# Designing a minibinder against SecB

The target is preprotein translocase subunit SecB.

Target sequence: MELNKQILQTFVREAHVRDFESHSEEPTVMHRIDYEKSQEDPHLFEFKLTFMFGHFGTQVDGVIESTLLIQADSEIDILQEIKANEIMFALPLYAKASALVTKLSEDRGQFPIIVPIEIWLEQ

Starting binder sequence: QIYRRIYFSKPVKRALEYIKENDPELGEAFEEALETEDDAEEQFQIIIFIERFAEAMAEEARRRQ

Folding the sequences together gives this model.
């Protein structure tokens, strides 16, 4: 039994870069996932990723929104599957967040900041 | 209905745990603020403040020993 996930659209709603006072060898990270089922189509889900990444003197933060089409081969409770695996459903948004950190940091210092996807997966 | 989940990096978690160990009521207040705050910018500031506050708290404890 499988879920098929398709990205219909993705928008960067906000992206900011600013100075960050680092007090640790490790990055300061926050990410927040908001999601809901569309009222217009029960297979459409609206996801919003709000994130902050602070490291090497630079903070990048932003808001990314995406519409996902999620279909199942069977009578799977799609919403319950999302609730059990939220980060995994939001991986496309996290990939965009990593790309934003790199893009917005690349001209602020000696090197662009690279954010491996694993940074978002830490628990 | 909108569903929400918030995640933090290990330095933030360690800072919050340090505050909770040394001032449980304050640590719980920070934790509740993060869970109830809706504004992203305010959440970012709370996260940053938690790390700075924990560092200041630890520094003060060392100076008094």
């Amino acid at each position: 039994m499988e879920l098929n996930k398709q990205i219909l659209q993705t928008f960067v709603r906000e992206a900011h870069v600013r100075d960050f006072e680092s007090h640790s060898e490790e990055p300061t990270v926050m990410h927040r996932i908001d999601y809901e089922k569309s009222q217009e189509d029960p297979h459409l889900f609206e996801f919003k990723l709000t994130f902050m990444f602070g490291h090497f003197g630079t903070q990048v933060d932003g808001v990314i929104e995406s519409t996902l089409l999620i279909q199942a081969d069977s009578e799977i409770d799609i919403l319950q599957e999302i609730k059990a695996n939220e980060i995994m459903f939001a991986l496309p948004l996290y990939a965009k967040a990593s790309a934003l950190v790199t893009k917005l940091s690349e001209d602020r210092g000696q090197f662009p900041i690279i954010v491996p996807i694993e940074i978002w997966l830490e628990q | 209905q909108i569903y929400r989940r918030i995640y933090f990096s290990k330095p933030v978690k360690r800072a919050l745990e340090y505050i909770k160990e040394n001032d449980p009521e304050l640590g719980e207040a920070f934790e509740e603020a993060l869970e109830t705050e809706d504004d992203a910018e305010e959440q970012f500031q709370i996260i940053i403040f938690i790390e700075r506050f924990a560092e200041a708290m630890a520094e003060e404890a060392r100076r008094r020993q």

All structures and binding effects described here come from computation, and none has been measured.

## Round 1

Pro11Asn/Ile47Val is predicted to stabilize the complex. In the binder's first helix, Pro11 rests against target Glu26, whereas asparagine's amide hydrogen-bonds to target Thr28 and the backbone of Pro27. Binder Ser9 gives up its own bond to that backbone. In the third helix, Val47 keeps the contact isoleucine makes with target Met30. Either mutation could account for the gain, and both pass into the incumbent, the best design so far.

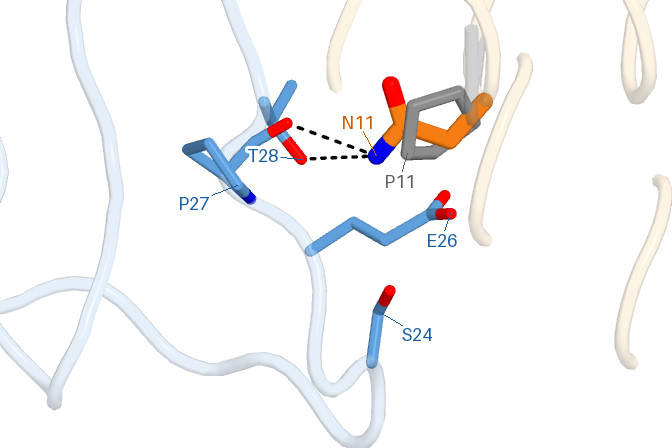
Pro11Asn near target Glu26, Pro27 and Thr28, with the old side chain gray, the new one orange and target residues blue. Each close-up shows one of several predicted models, with close polar atoms joined by dashes; a bond that most other predictions lack is treated as absent in the text.

## Round 2

Arg14Gln/Ile48Gly is predicted to destabilize the complex. Neutral glutamine in the first helix cannot replace the salt bridge from Arg14 to target Glu26. In the third helix, glycine leaves no side chain to cover target Phe20 and Met52, and it also tends to weaken helices. Either loss could matter, and the incumbent stays.

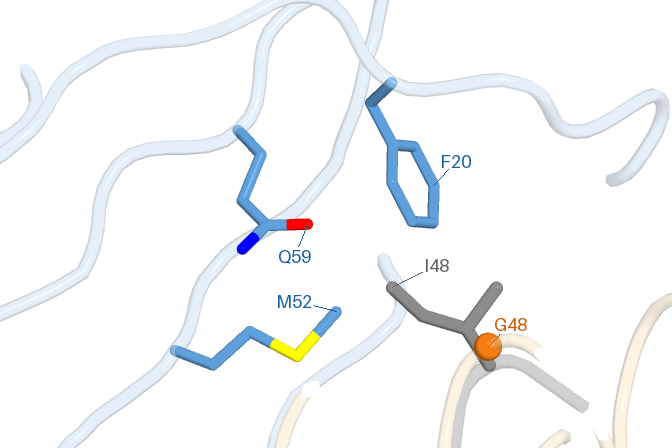
Ile48Gly with target Phe20, Met52 and Gln59.

## Round 3

With Gln43Leu/Phe44Met, predicted stability is about the same. Both positions lie in the third helix. Leucine gives up a hydrogen bond to target Arg32 but packs against it and Met30. Methionine retains most of phenylalanine's contacts, including target Met30, Phe51 and Met52, while losing Thr50. A flexible hydrophobic chain seems adequate here, but the pair is not adopted.

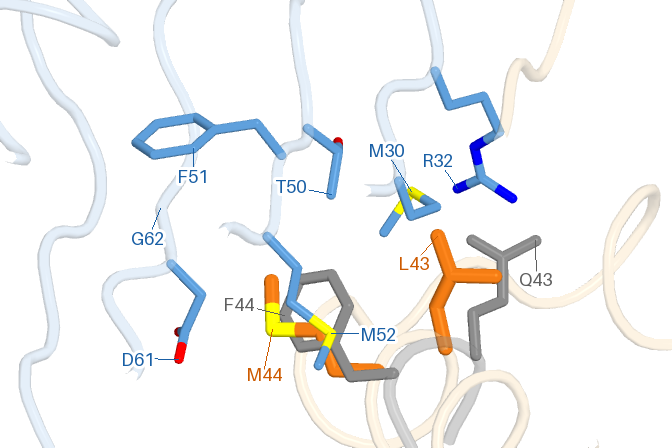
Gln43Leu and Phe44Met near target Met30, Arg32, Phe51 and Met52.

## Round 4

Tyr3Ile/Lys10Tyr/Glu51Leu/Glu55Leu is predicted to destabilize the complex severely. The binder moves to a different pose. Position 3 abandons its backbone pairing with target Tyr35 for contacts with Glu118 and Ile119, and position 10 shifts from target Gln123 to Ile114 and Pro116. The glutamates' hydrogen bonds to target Thr28 and His23 give way to leucine contacts around Phe56. Added hydrophobic surface may encourage this other arrangement, though no single mutation can be blamed. The incumbent stands.

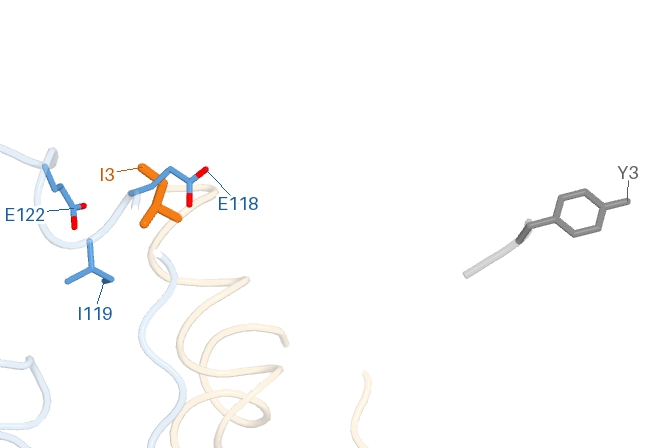
Tyr3Ile near target Glu118, Ile119 and Glu122, with the old binder overlaid on the new pose.

## Round 5

Arg4Val/Phe8Met/Phe44Trp/Glu55Leu leaves the complex about as stable in the model. On the binder's strand, Val4 loses the salt bridge to target Asp34 but also removes a positive charge beside Arg32, and Met8 only grazes target Met30. Leu55 loses a hydrogen bond to target His23. The larger Trp44 reaches target Phe20 and hydrogen-bonds to Gln59. Gains and losses may cancel, and nothing is carried forward.

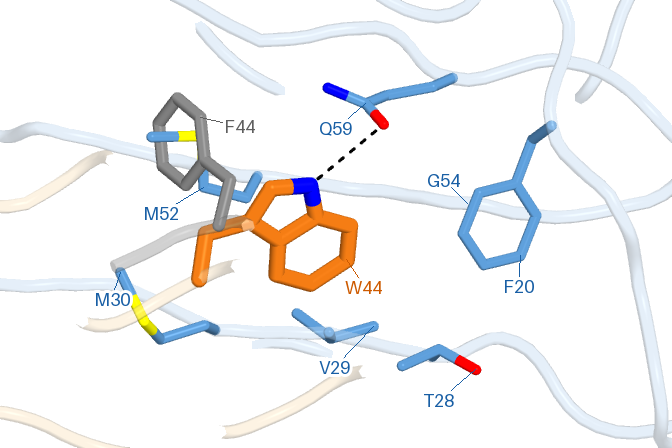
Phe44Trp among target Phe20, Met30, Met52 and Gln59.

## Round 6

Gln1His/Arg4Met/Lys13Pro/Glu55Tyr is predicted to destabilize the complex, so it is discarded. Position 1 has little contact either way. Met4 loses the salt bridge to target Asp34 and Tyr55 the hydrogen bond to His23, but similar losses are tolerated in round 5. That casts suspicion on Pro13, which drops lysine's contacts with target Gln123 and, lacking a backbone NH, may distort the first helix.

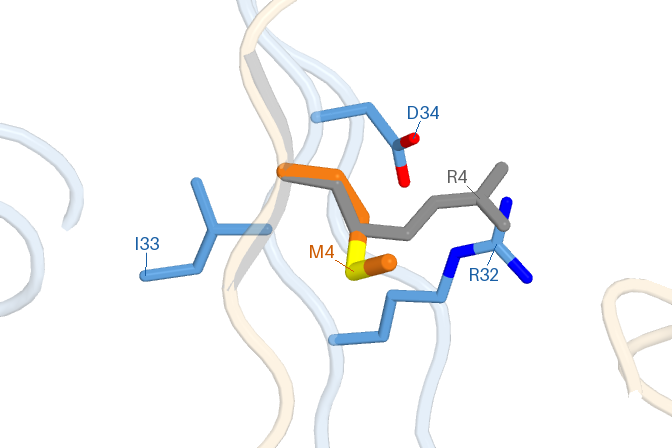
Arg4Met beside target Arg32, Ile33 and Asp34.

## Round 7

Tyr3His/Phe8Leu/Gln43Ile/Gln45Glu is predicted to stabilize the complex. On the strand, His3 keeps the backbone pairing with target Tyr35 but no longer reaches Leu79 or Lys83. Leu8 and Ile43 both stay against target Met30, with position 43 losing its hydrogen bond to Arg32. Position 45 has no lasting target contact before or after.

Target Arg32 now bonds to the binder's backbone at Leu34 and Glu37 instead of Asp38. Aliphatic side chains may fit well around Met30, but the contacts do not single out a cause. All four mutations join the incumbent.

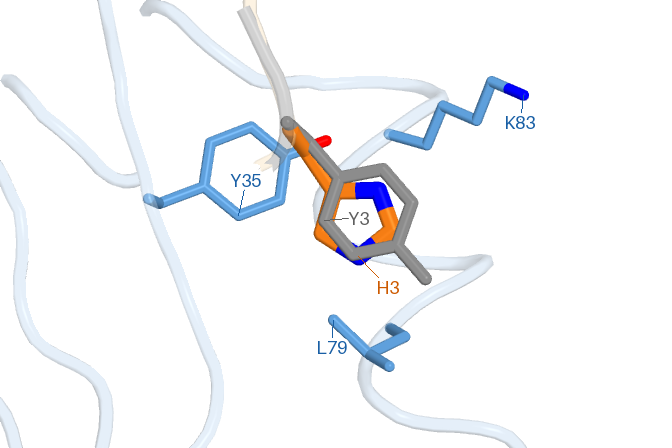
Tyr3His with target Tyr35, Leu79 and Lys83.

## Round 8

Tyr7Phe/Phe44Val has little predicted effect on stability. On the strand, Phe7 keeps the backbone pairing with target His31 and the packing against Ile33 and Ile87, but has no hydroxyl to bond to Glu86. The small Val44 touches only target Met52 and Asp61. Meanwhile, binder Glu45 takes over from Glu41 in the salt bridge to target Arg18. Neither the hydroxyl at 7 nor the ring at 44 appears essential. The incumbent is unchanged.

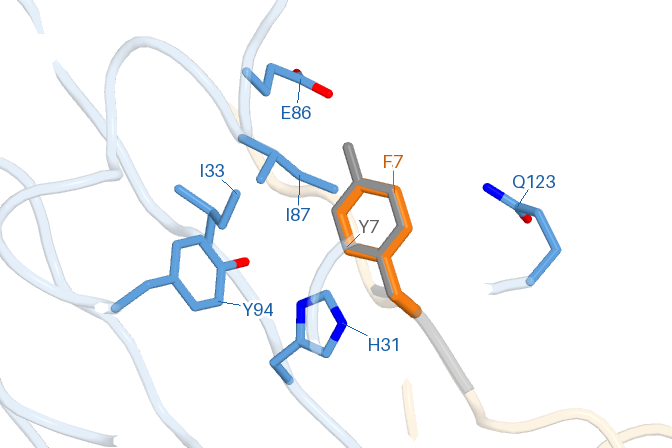
Tyr7Phe near target His31, Ile33, Glu86 and Ile87.

## Round 9

The complex is predicted to be destabilized by Tyr7Ala/Glu37Thr/Glu41Asp/Phe44Trp. Ala7 preserves the strand pairing but loses target Ile33, Glu86, Ile87 and Gln123. In the third helix, the shorter Asp41 loses the salt bridge to target Arg18 and sits near the like-charged Glu14. Thr37, in a loop, keeps the backbone bond to target Arg32, and Trp44 still packs broadly, though away from Met30. The missing ring and the misplaced charge are plausible causes, and the set is dropped.

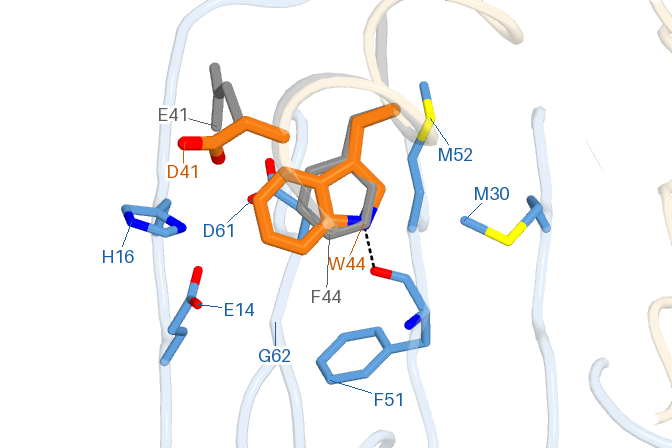
Phe44Trp and Glu41Asp near target Glu14, His16, Met52 and Asp61.

## Round 10

Leu8Asn/Phe44Leu is predicted to destabilize the complex markedly. Polar Asn8 makes only slight contact with target Met30, where leucine packs, and binder Asn11 loses its bond to the backbone of target Pro27. Leu44 holds target Met30, Met52 and Asp61 but loses Thr50, Phe51 and Gly62. Since the even smaller valine is tolerated at 44, lost hydrophobic character at position 8 is the likelier explanation. The incumbent remains.

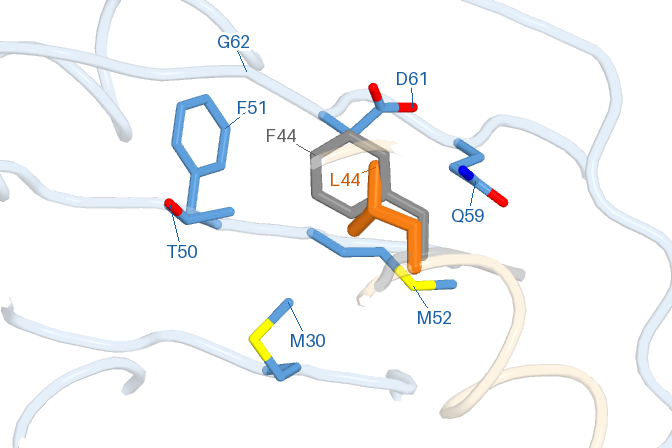
Phe44Leu with target Met30, Phe51, Met52 and Asp61.

## Round 11

For Tyr7Phe/Glu35His, the model shows no real change in stability. Phe7 again loses the hydrogen bond to target Glu86 while keeping the ring's packing. Position 35, in the second helix, goes from brushing target Arg32 to bonding with it through the backbone, which requires no particular side chain. Neither mutation is kept.

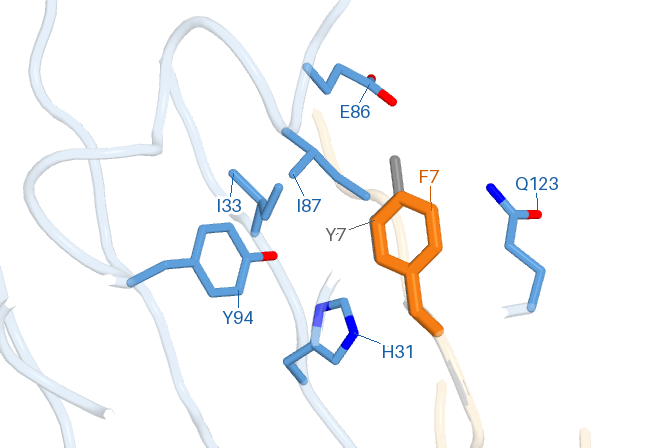
Tyr7Phe beside target Ile33, Glu86, Ile87 and Gln123.

## Round 12

Tyr7Phe/Ile48Arg is also predicted to be roughly neutral for the complex. Phe7 packs as in the previous round. Arg48 maintains isoleucine's contact with target Met52 and adds a hydrogen bond to Gln59. Its long hydrocarbon stem can probably stand in for a hydrophobic residue, but the extra bond brings no evident gain, and the incumbent holds.

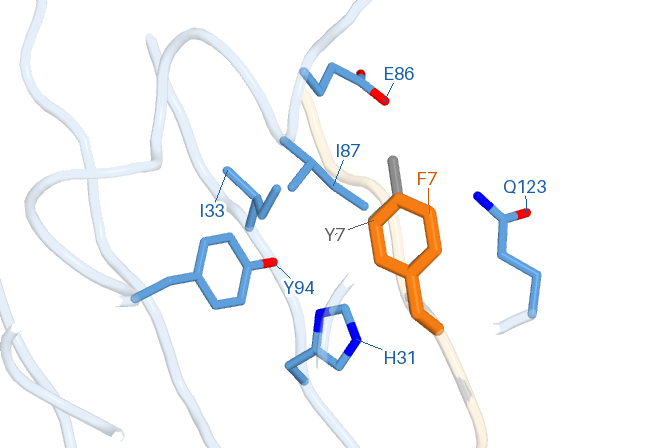
Tyr7Phe with target His31, Ile33, Ile87 and Tyr94.

## Round 13

Asn11Gly/Lys13Arg neither stabilizes nor destabilizes the modelled complex appreciably. Arg13 lies against target Gln123, as lysine does. Gly11 loses the hydrogen bonds to target Pro27 and Thr28 and merely skims Glu26. Those bonds therefore look dispensable, so the gain in round 1 may owe more to removing proline or to Val47. The incumbent is retained.

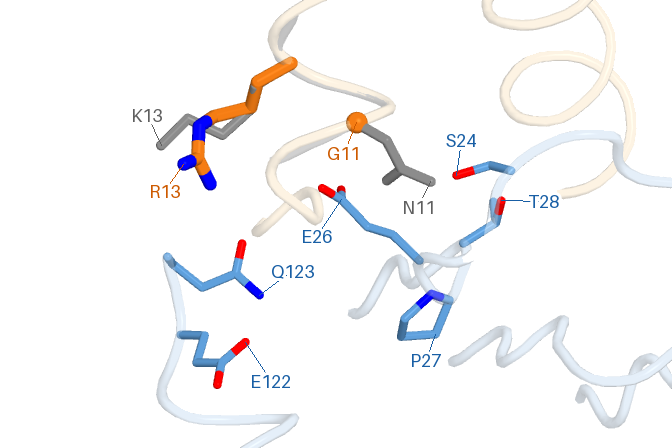
Asn11Gly and Lys13Arg near target Glu26, Pro27, Thr28 and Gln123.

## Round 14

Tyr7Ser/Leu8Glu/Leu34Val/Glu37Ser is predicted to destabilize the complex greatly. Ser7 still pairs with target His31 but cannot reach Ile33 or Ile87, and charged Glu8 hardly meets target Met30. Val34, in the second helix, loses its backbone bond to target Arg32, while Ser37 keeps its own. Together with rounds 9 and 10, this suggests that backbone pairing is insufficient without hydrophobic side chains on the strand. The variant is discarded.

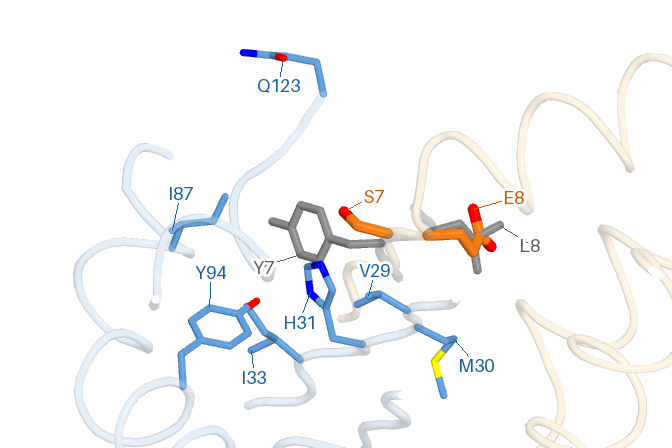
Tyr7Ser and Leu8Glu near target Met30, His31, Ile33 and Ile87.

## Round 15

Predicted stability barely moves with Thr36Asp/Glu41Gln. Position 36, in the second helix, loses only a marginal contact with target Arg32. Gln41 trades the salt bridge to target Arg18 for hydrogen bonds to His16 and Arg18, and removes a negative charge near Asp61. On this patch of mixed charge, a neutral amide seems to serve as well as glutamate. The incumbent carries on.

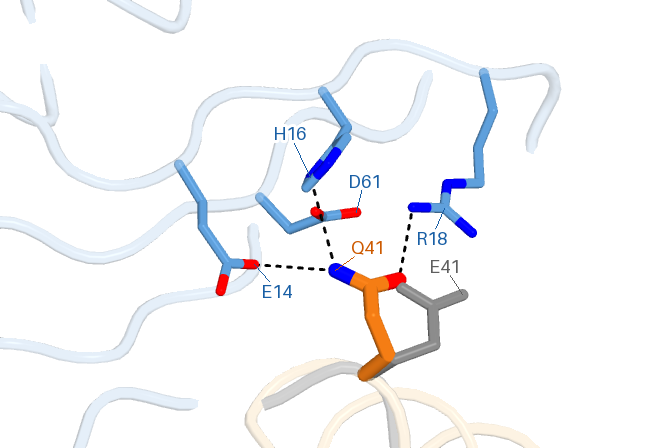
Glu41Gln among target Glu14, His16, Arg18 and Asp61.

## Round 16

Arg4Lys/Asn11Ala/Arg14Tyr/Phe44Leu is predicted to destabilize the complex sharply and is set aside. Lys4 loses the salt bridge to target Asp34 yet remains near the positive Arg32. Ala11 loses the bonds to target Pro27 and Thr28, Tyr14 loses the salt bridge to Glu26, and Leu44 retreats to Met52 and Asp61. Comparable losses at 4, 11 and 44 are tolerated in other rounds, which points toward position 14 or an accumulation of small costs.

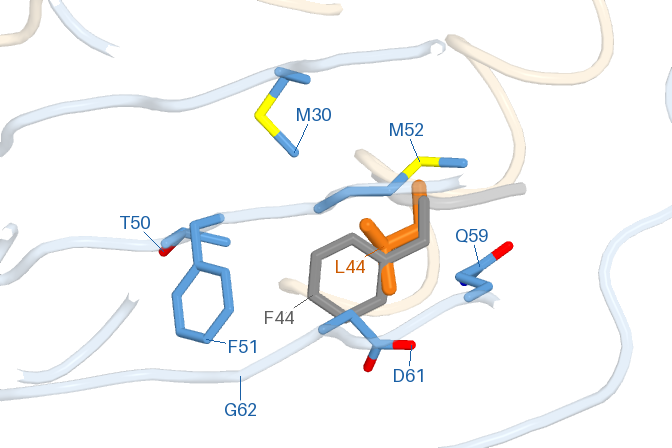
Phe44Leu near target Met30, Thr50, Met52 and Asp61.

## Round 17

Arg14His/Glu37Arg/Glu41Asp/Phe44Leu is predicted to destabilize the complex. His14 has no stable contact to replace the salt bridge with target Glu26. Asp41 again leaves target Arg18 for the vicinity of Glu14, and Leu44 touches only Met52 and Asp61. Arg37 keeps the backbone bond to target Arg32 despite the reversed charge. The lost salt bridges may contribute, though neither is tested alone. The incumbent stays.

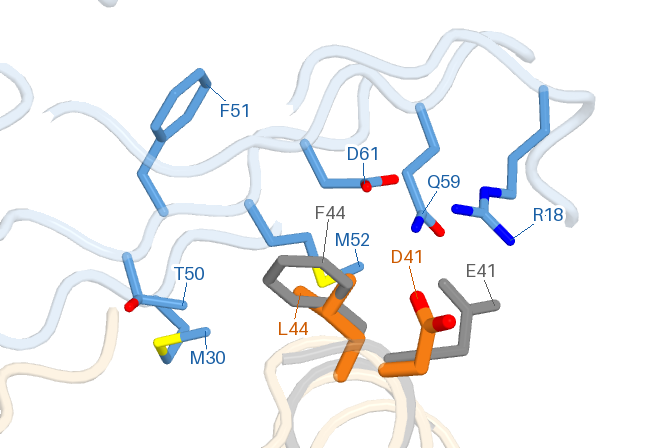
Phe44Leu and Glu41Asp with target Arg18, Met52 and Asp61.

## Round 18

His3Phe/Arg5Ser/Phe44Tyr/Ile48Val leaves predicted stability essentially level. Phe3 regains the contacts with target Leu79 and Lys83 that tyrosine once made. Ser5 keeps the strand pairing with target Ile33 and replaces the salt bridge to Glu86 with a hydrogen bond. Tyr44 retains most of the ring's packing and bonds to the backbone of target Gly62, while Val48 loosens its hold on Met52. These exchanges may offset one another, and none is adopted.

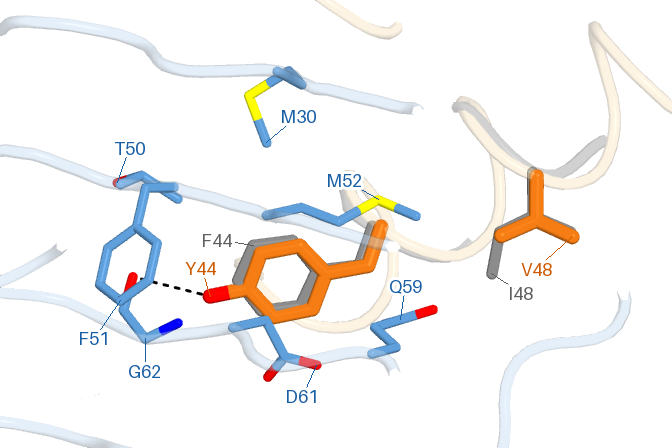
Phe44Tyr and Ile48Val near target Met30, Met52, Gln59 and Gly62.

## The final design

The best design overall comes from round 7. It carries Tyr3His/Phe8Leu/Pro11Asn/Gln43Ile/Gln45Glu/Ile47Val, is predicted to form a more stable complex than the starting binder, and has a confidently modelled interface.

Final sequence: QIHRRIYLSKNVKRALEYIKENDPELGEAFEEALETEDDAEEIFEIVIFIERFAEAMAEEARRRQ

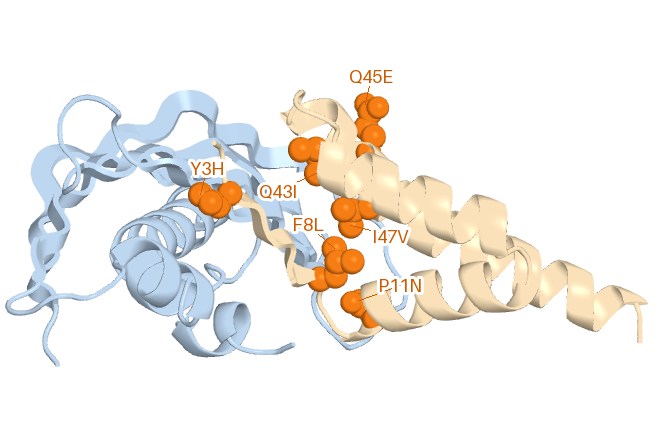
The whole final complex, with the target pale blue, the binder pale orange and side chains that differ from the start as orange spheres.

## What SecB wants from a binder

The predictions favor a strand whose backbone, at binder positions 3, 5, 7 and 9, pairs with target Tyr35, Ile33, His31 and Val29. Position 7 does best with an aromatic ring against target Ile33 and Ile87, and its hydroxyl is optional. Position 8 calls for a hydrophobic residue such as leucine against target Met30.

On the third helix, hydrophobic residues at 43, 44, 47 and 48 cover target Met30 and Met52. Position 44 accepts a range of sizes, and 48 also tolerates arginine. At the edges, the predictions favor Arg14 opposite target Glu26, and glutamate or glutamine at 41 opposite target Arg18.

They argue against small side chains at 7, polar ones at 8, replacing Arg14, proline at 13, aspartate at 41, glycine at 48, and making several polar edge positions hydrophobic at once. Leucine at 44 also appears only in destabilized variants, for reasons the contacts leave unclear. Because every round combines mutations, each of these preferences remains an inference.